# Editing a minibinder against dihydroneopterin aldolase

The target is dihydroneopterin aldolase from Bacteroidota.

Target sequence: MKKISLVLEGMRFFGHYGYYTEERMLLTELKMDLSLDFKIPDKELLNLEDSLNYETIYKLIQSEMKQPEALLENIAKRVLQTIKGFDSRIENCQLTIYKKVQLGGAIQNVALKFGD

Starting binder sequence: GPSEEEYEAAAAFQKREYERVRRERDPERRDEMIEEALREYLRRAGRDPELLVSALGFIVALFALRGEGDEEAARARLARLIAEVRRLQ

The two are predicted to dock like this:
Amino acid sequence: MKKISLVLEGMRFFGHYGYYTEERMLLTELKMDLSLDFKIPDKELLNLEDSLNYETIYKLIQSEMKQPEALLENIAKRVLQTIKGFDSRIENCQLTIYKKVQLGGAIQNVALKFGD
Amino acid sequence: GPSEEEYEAAAAFQKREYERVRRERDPERRDEMIEEALREYLRRAGRDPELLVSALGFIVALFALRGEGDEEAARARLARLIAEVRRLQ
Repeated sequence: MKKISLVLEGMRFFGHYGYYTEERMLLTELKMDLSLDFKIPDKELLNLEDSLNYETIYKLIQSEMKQPEALLENIAKRVLQTIKGFDSRIENCQLTIYKKVQLGGAIQNVALKFGD
Repeated sequence: GPSEEEYEAAAAFQKREYERVRRERDPERRDEMIEEALREYLRRAGRDPELLVSALGFIVALFALRGEGDEEAARARLARLIAEVRRLQ
């Protein structure tokens, strides 16, 4: 068996996210990057079933992101749990969530990294 | 459902108008700005159900700036505005 990393970069989601009520009431953008590892057979030619369908993974995340949520940590827990439950070959999931902030222009984003 | 571009425009509009209204100190002018922002958002949302659902959060946020956090009042106002905007279209 050989390890491959799947990376989904620059995912954008629009929903009702934020700790403060006014934040959560407004339509808000969150950006995400996902990195995960999975194992493939050590053979010359791979079948489609040997690979991991990234479109399905994206749709699973998209479904989770439809729920309003106050805490980015809770978003990450739900997303990581759903991804790990999708395929037993998945290992080393890391999710980065970017939130755009307004701190007088000194900082553009706050990013939280979640691993498991 | 909305395209990624439509979502982005809606979110940007809501944030920009919320901040404009929040910074207005004259209560009567602020009320006018709230009405204008809501009508324009509804015009942009058209009949898209997902963008219309987000209008409820938008109006609740704007009404909170007036000290009106009552969700029931916000829903009633939104329903009247939707009907009015659709009559003019």

All structures and outcomes here are computed predictions, and none rests on a binding measurement.

## Trial 1: histidine at 58

With histidine in place of the binder's Phe58, predicted affinity is much lower than for the starting design, which serves as the reference. Phe58, on helix 3, only grazes the target's Met25 and Leu26, yet the variant has no reliable pose. Such light contact does not explain the loss.

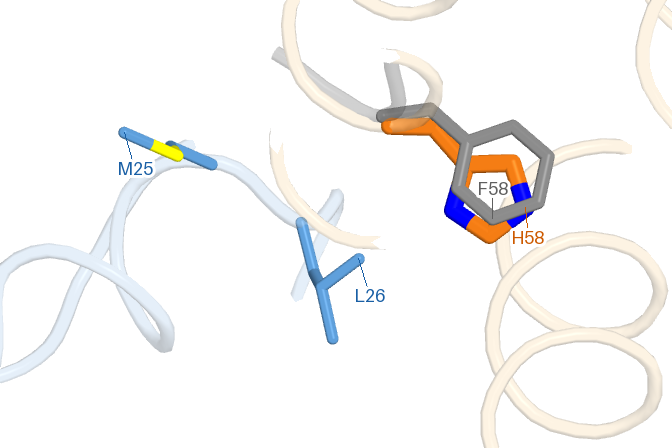
Histidine in place of Phe58 near the target's Met25 and Leu26, with the old side chain gray, the new one orange and target residues blue. In every panel, a dashed line is a polar contact in that particular model; only those that persist from model to model count as bonds in the text.

## Trial 2: threonine at 7, valine at 57

Threonine in place of Tyr7 and valine in place of Gly57 give much lower predicted affinity. In the reference, Tyr7 on helix 1 lies against the target's Phe14 and Leu27, while Gly57 skims its Met25. The variant cannot be placed confidently; lost aromatic surface or added bulk could be responsible.

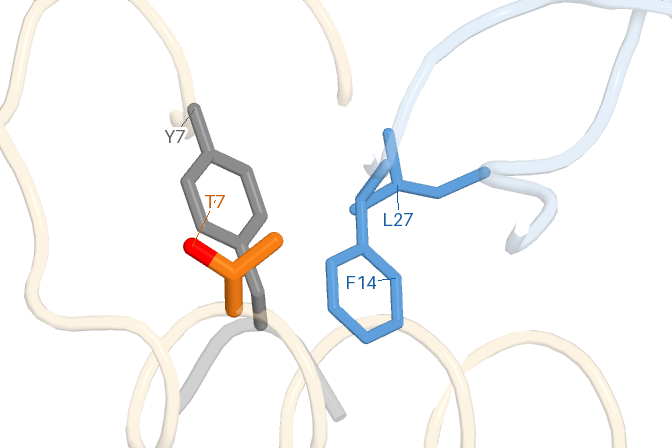
Threonine in place of Tyr7, with the target's Phe14 and Leu27.

## Trial 3: methionine at 10, glycine at 11

Predicted affinity is lower with methionine in place of Ala10 and glycine in place of Ala11. Ala10 hardly reaches the target's Leu27, whereas Ala11 rests on both Leu27 and Phe14. Glycine removes that methyl group and tends to loosen helices, which may contribute to the uncertain pose.

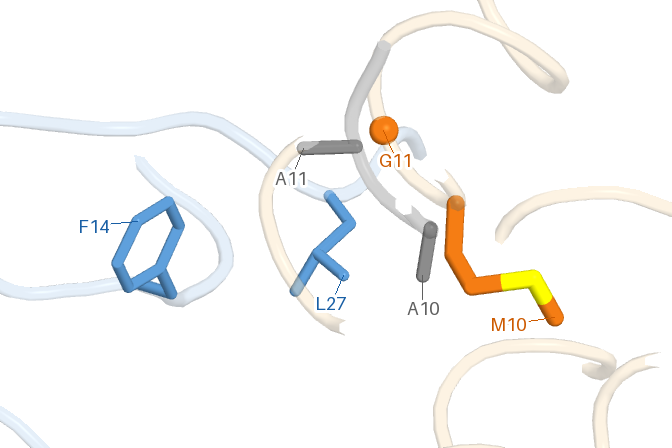
Methionine in place of Ala10 and glycine in place of Ala11, with the target's Phe14 and Leu27.

## Trial 4: phenylalanine at 4, tryptophan at 18, arginine at 58

Phenylalanine in place of Glu4, tryptophan in place of Tyr18 and arginine in place of Phe58 leave predicted affinity far lower. The edits remove Glu4's salt bridge to the target's Arg12, enlarge the ring resting on its Leu26, and put a charge near that same leucine. No dependable pose emerges to separate their effects.

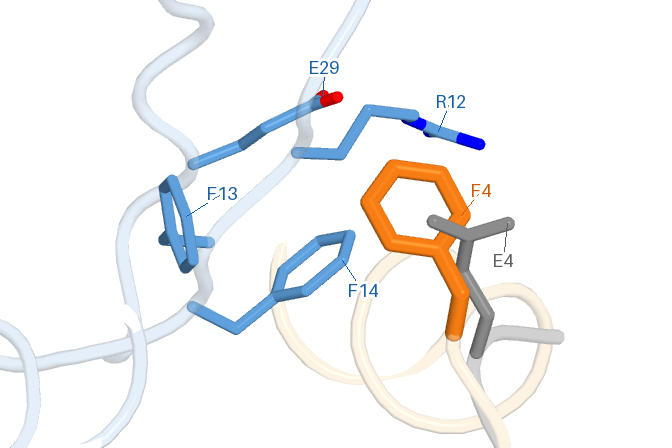
Phenylalanine in place of Glu4, laid onto the reference pose, with the target's Arg12, Phe13, Phe14 and Glu29.

## Trial 5: glutamate at 7, serine at 60, lysine at 61

With glutamate in place of Tyr7, serine in place of Val60 and lysine in place of Ala61, predicted affinity is much lower. The original residues meet nonpolar target side chains: Tyr7 covers Phe14 and Leu27, Val60 meets Met25, and Ala61 meets Leu26. Polar replacements probably suit these surfaces poorly, and the binder's position becomes unclear.

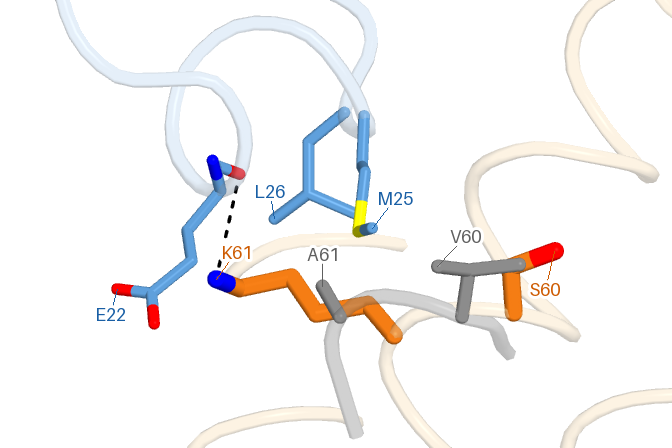
Serine in place of Val60 and lysine in place of Ala61, with the target's Glu22, Met25 and Leu26.

## Trial 6: phenylalanine at 7, leucine at 8

Phenylalanine in place of Tyr7, together with leucine in place of Glu8, sharply lowers predicted affinity. Glu8 pairs with the target's Arg12 and leans on its Phe14. No convincing complex results. Since position 7 keeps its ring, the lost salt bridge is a plausible cause, though it is not isolated.

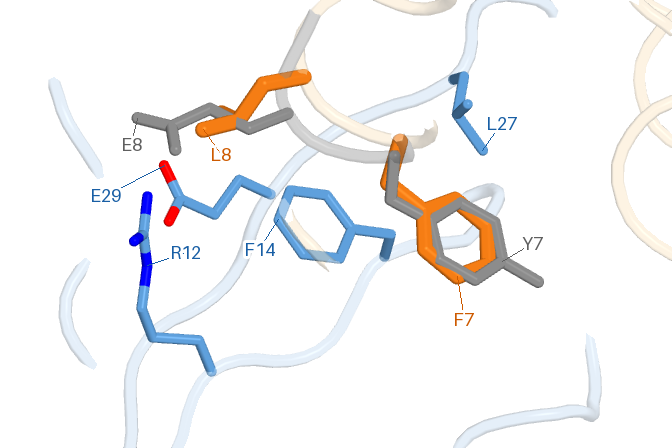
Phenylalanine in place of Tyr7 and leucine in place of Glu8, with the target's Arg12, Phe14, Leu27 and Glu29.

## Trial 7: threonine at 4, phenylalanine at 18, lysine at 61

Predicted affinity is lower for threonine in place of Glu4, phenylalanine in place of Tyr18 and lysine in place of Ala61. Threonine cannot form a salt bridge to the target's Arg12, and the other edits alter residues touching its Leu26. With the pose unresolved, no single edit can be blamed.

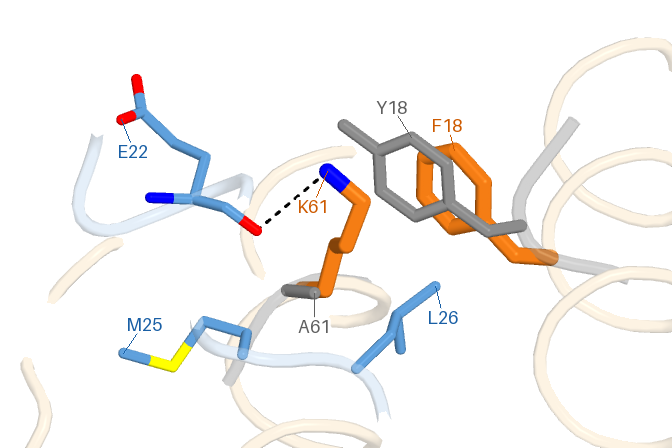
Phenylalanine in place of Tyr18 and lysine in place of Ala61, with the target's Glu22, Met25 and Leu26.

## Trial 8: tyrosine at 15

Tyrosine in place of Lys15 gives much higher predicted affinity, and this variant becomes the reference. The lysine, on helix 1, only brushes the target's Leu26 and Gln102. Tyrosine fits against Leu26, Thr28, Gln102 and Leu103 and hydrogen-bonds to Thr28, while the binder's Tyr18 and Glu19 also gain contact with Leu103. A broad ring with a polar tip appears well suited to spanning the target's two loops here.

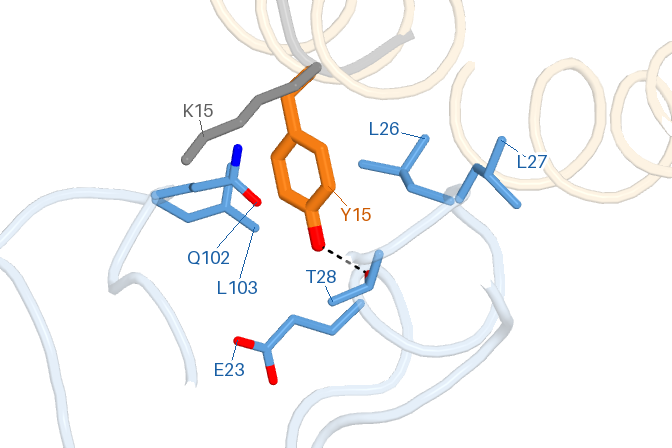
Tyrosine in place of Lys15, with the target's Leu26, Thr28, Gln102 and Leu103.

## Trial 9: leucine at 15

With leucine in place of Tyr15, predicted affinity is much lower. Leucine keeps only a faint contact with the target's Leu26 and loses the Thr28 hydrogen bond. The binder's Tyr18 and Glu19 also part from Leu103, and its Phe58 from Leu26. Hydrophobicity alone seems insufficient, so tyrosine stays.

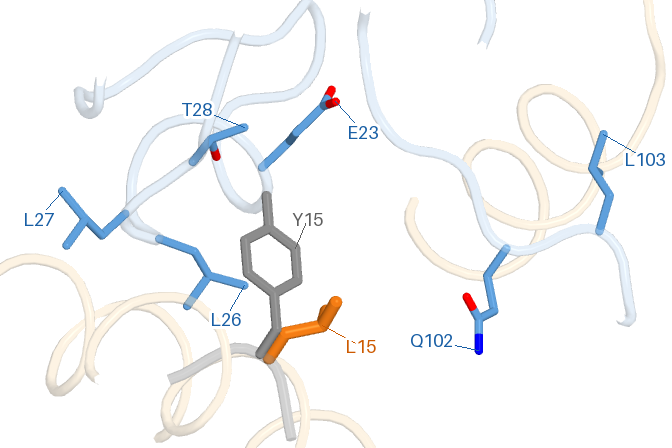
Leucine in place of Tyr15, with the target's Leu26, Thr28, Gln102 and Leu103.

## Trial 10: threonine at 7

Threonine in place of Tyr7, this time alone, makes predicted affinity far lower. Even with Tyr15 present, the binder finds no well-defined position. The short, partly polar threonine probably cannot cover the hydrophobic surface that Tyr7 meets at the target's Phe14 and Leu27.

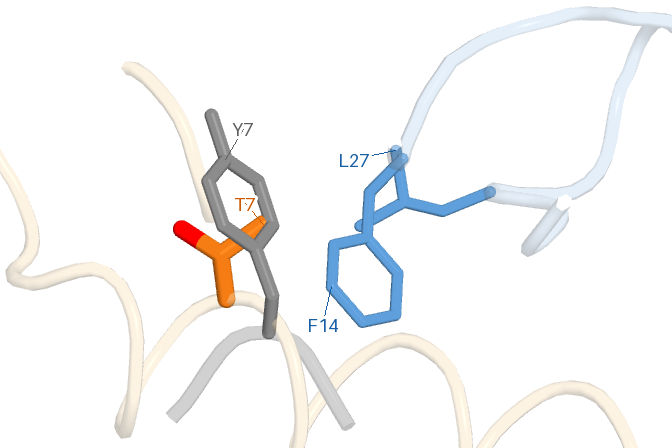
Threonine in place of Tyr7, with the target's Phe14 and Leu27.

## Trial 11: arginine at 19 and 64

Predicted affinity is higher with arginine in place of both Glu19 and Ala64, and the pair enters the reference. Position 19 trades contact with the target's Leu103 for a hydrogen bond to its Gln102 backbone. Ala64 has no lasting contact, but Arg64 lies along the target's Met25 and forms a salt bridge with its Glu22. The binder's Arg22 also gains a hydrogen bond to the Leu103 backbone. Arginine's reach and hydrogen-bond donors may help at either site.

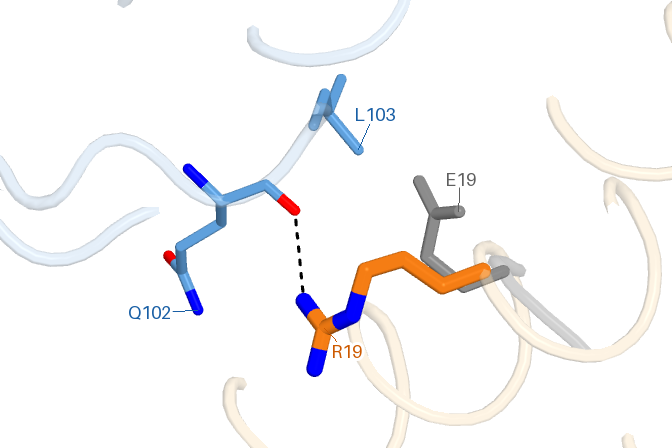
Arginine in place of Glu19, with the target's Gln102 and Leu103.

## Trial 12: aspartate at 4, leucine at 7, serine at 11

Aspartate in place of Glu4, leucine in place of Tyr7 and serine in place of Ala11 give higher predicted affinity, and all are carried forward. Asp4 gives up the target's Arg12 for its Phe14. Leu7 keeps Phe14 but leaves Leu27, while Ser11 leaves Phe14, stays against Leu27 and hydrogen-bonds to its backbone. That bond may help offset the lost salt bridge and the new proximity of the binder's Glu8 to the target's like-charged Glu29, but the gain belongs to the set.

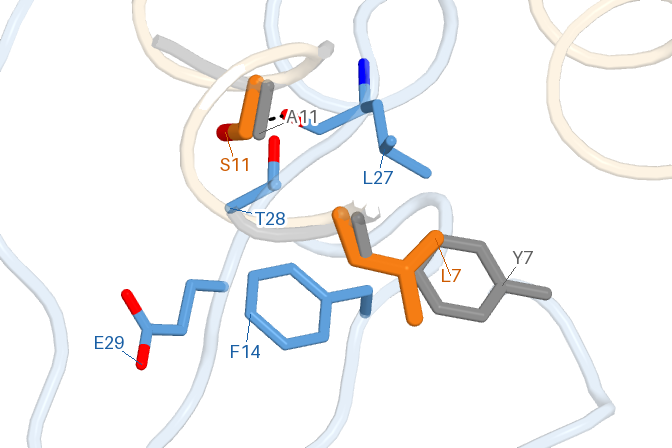
Leucine in place of Tyr7 and serine in place of Ala11, with the target's Phe14, Leu27, Thr28 and Glu29.

## Trial 13: aspartate at 7, asparagine at 10, lysine at 61

With aspartate in place of Leu7, asparagine in place of Ala10 and lysine in place of Ala61, predicted affinity is much lower. Ala10 is marginal to the interface, but Leu7 sits on the target's Phe14 and Ala61 on its Met25 and Leu26. Burying charges at these nonpolar sites is likely costly, and no trustworthy pose is found.

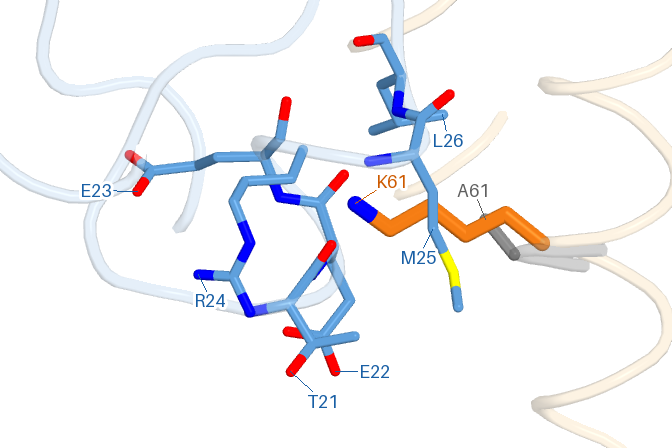
Lysine in place of Ala61, laid onto the reference pose, with the target's Glu22, Met25 and Leu26.

## Trial 14: threonine at 11, alanine at 57

Threonine in place of Ser11 and alanine in place of Gly57 lower predicted affinity. Thr11 preserves serine's contact and backbone hydrogen bond with the target's Leu27. Ala57 meets the target's Met25 more fully than glycine does, but the binder's Ala61 loses Leu26. The added methyl groups may shift a close fit.

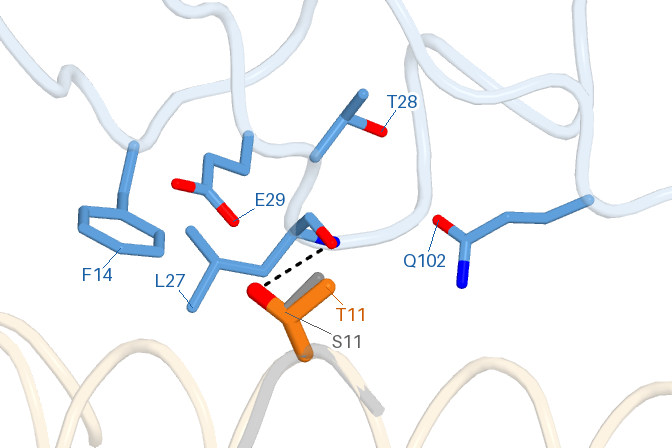
Threonine in place of Ser11, with the target's Phe14, Leu27 and Glu29.

## Trial 15: threonine at 15

Predicted affinity is far lower with threonine in place of Tyr15. Threonine scarcely reaches the target's Leu26 and makes no bond to Thr28. The binder's Tyr18, Arg19 and Arg22 also lose their contacts with the loop bearing Gln102 and Leu103. A hydroxyl apparently does little without the ring's reach.

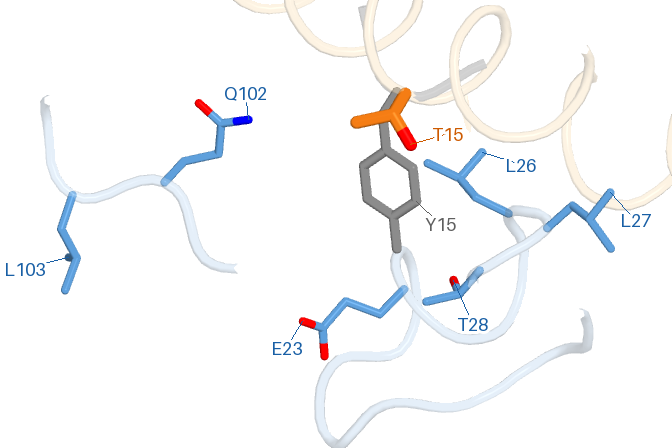
Threonine in place of Tyr15, with the target's Leu26, Thr28, Gln102 and Leu103.

## Trial 16: alanine at 11, histidine at 14, tryptophan at 64

Alanine in place of Ser11, histidine in place of Gln14 and tryptophan in place of Arg64 give much lower predicted affinity. In the reference, Ser11 and Gln14 both hydrogen-bond to the target's Leu27 backbone, and Arg64 rests on its Met25. Disturbing those bonds together may matter, but the pose is too uncertain to tell.

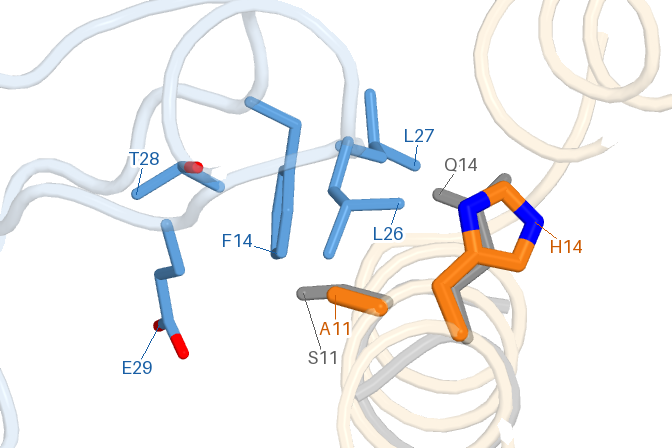
Alanine in place of Ser11 and histidine in place of Gln14, with the target's Phe14, Leu26 and Leu27.

## Trial 17: isoleucine at 60

With isoleucine in place of Val60, predicted affinity is essentially unchanged. Both branched, nonpolar side chains lie against the target's Met25, and the extra carbon finds no new partner. The reference keeps valine.

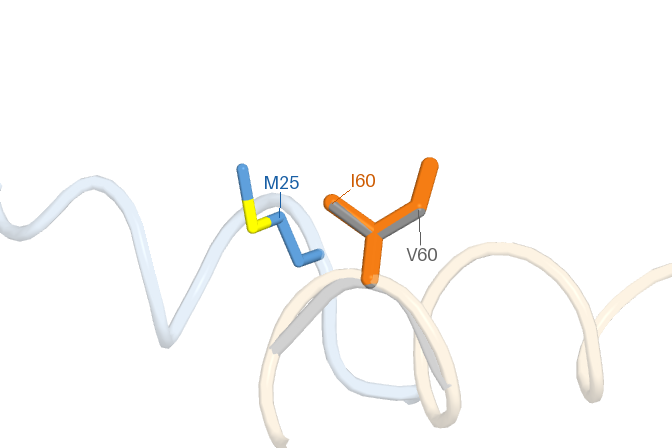
Isoleucine in place of Val60, with the target's Met25.

## Trial 18: aspartate at 11

Aspartate in place of Ser11 makes predicted affinity much lower. Asp11 touches the target's Phe14 and Leu27 and hydrogen-bonds to Gln102 and the Glu29 backbone, but loses the Leu27 backbone bond and brings its charge close to Glu29. Elsewhere, the binder's Glu8 is no longer near Glu29, its Asp4 leaves Phe14, and its Arg22 releases Leu103. Repulsion and lost contacts probably outweigh the new bonds.

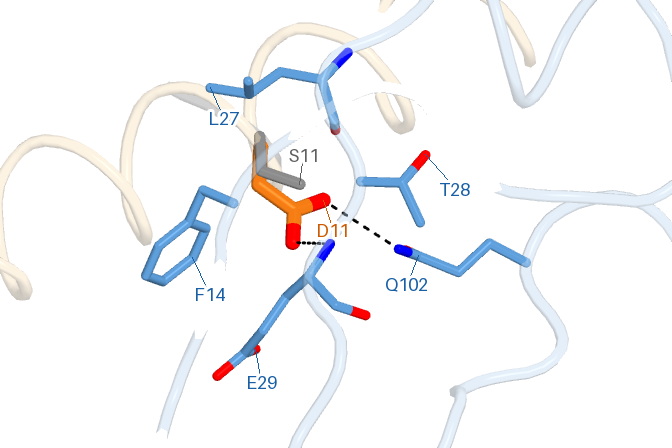
Aspartate in place of Ser11, with the target's Phe14, Leu27, Glu29 and Gln102.

## Trial 19: leucine at 8, glycine at 14, asparagine at 15

Predicted affinity is much lower with leucine in place of Glu8, glycine in place of Gln14 and asparagine in place of Tyr15. These edits remove the side chains that pair with the target's Arg12, bond to its Leu27 backbone and span its loops. The binder has no clear placement, and the individual costs are unknown.

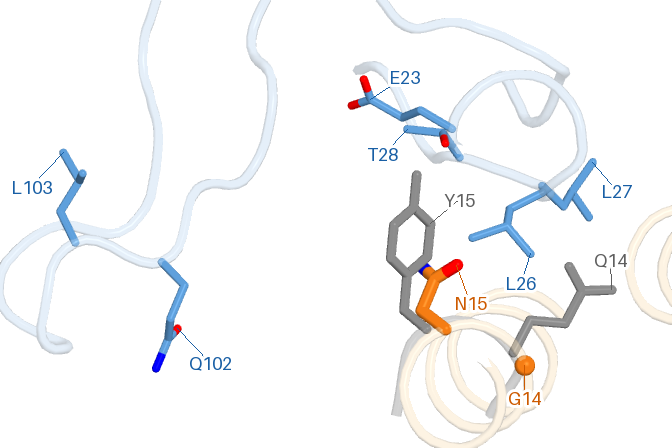
Glycine in place of Gln14 and asparagine in place of Tyr15, with the target's Leu26, Leu27, Thr28, Gln102 and Leu103.

## The resulting design

The best design is the reference from trial 12, carrying Asp4, Leu7, Ser11, Tyr15, Arg19 and Arg64. Its interface is confidently modelled, and its predicted affinity is much higher than at the start.

Final binder sequence: GPSDEELEAASAFQYREYRRVRRERDPERRDEMIEEALREYLRRAGRDPELLVSALGFIVALFRLRGEGDEEAARARLARLIAEVRRLQ

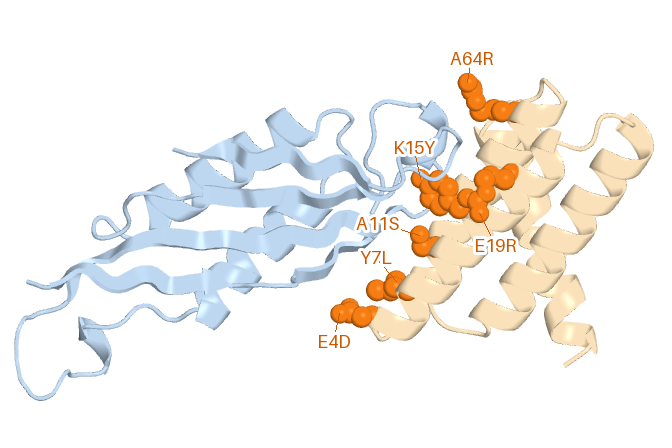
The final complex, with the target pale blue, the binder pale orange and side chains that differ from the start as orange spheres.

## What the predictions favor

The clearest preference is for tyrosine at binder position 15, reaching the target's Leu26, Thr28, Gln102 and Leu103; lysine, leucine and threonine all fall short. Nearby, the binder's Tyr18 adds packing, while its Arg19 and Arg22 bond to the backbone of the Gln102–Leu103 loop.

Earlier on helix 1, the predictions favor a sizeable hydrophobic residue at 7 against the target's Phe14, and a small, uncharged one at 11. The binder's Ser11 and Gln14 bond to the target's Leu27 backbone, and its Glu8 pairs with Arg12, although positions 8 and 14 change only in combinations. Position 4 can forgo its salt bridge.

On helix 3, the favored surface facing the target's Met25 and Leu26 is nonpolar: phenylalanine at 58, valine or isoleucine at 60 and alanine at 61, flanked by arginine at 64.

The predictions argue against shortening residue 15, and against threonine at 7, histidine at 58 and aspartate at 11 beside the target's Glu29. Charges at 7 or 61 also look unfavorable, though that evidence comes only from combined edits.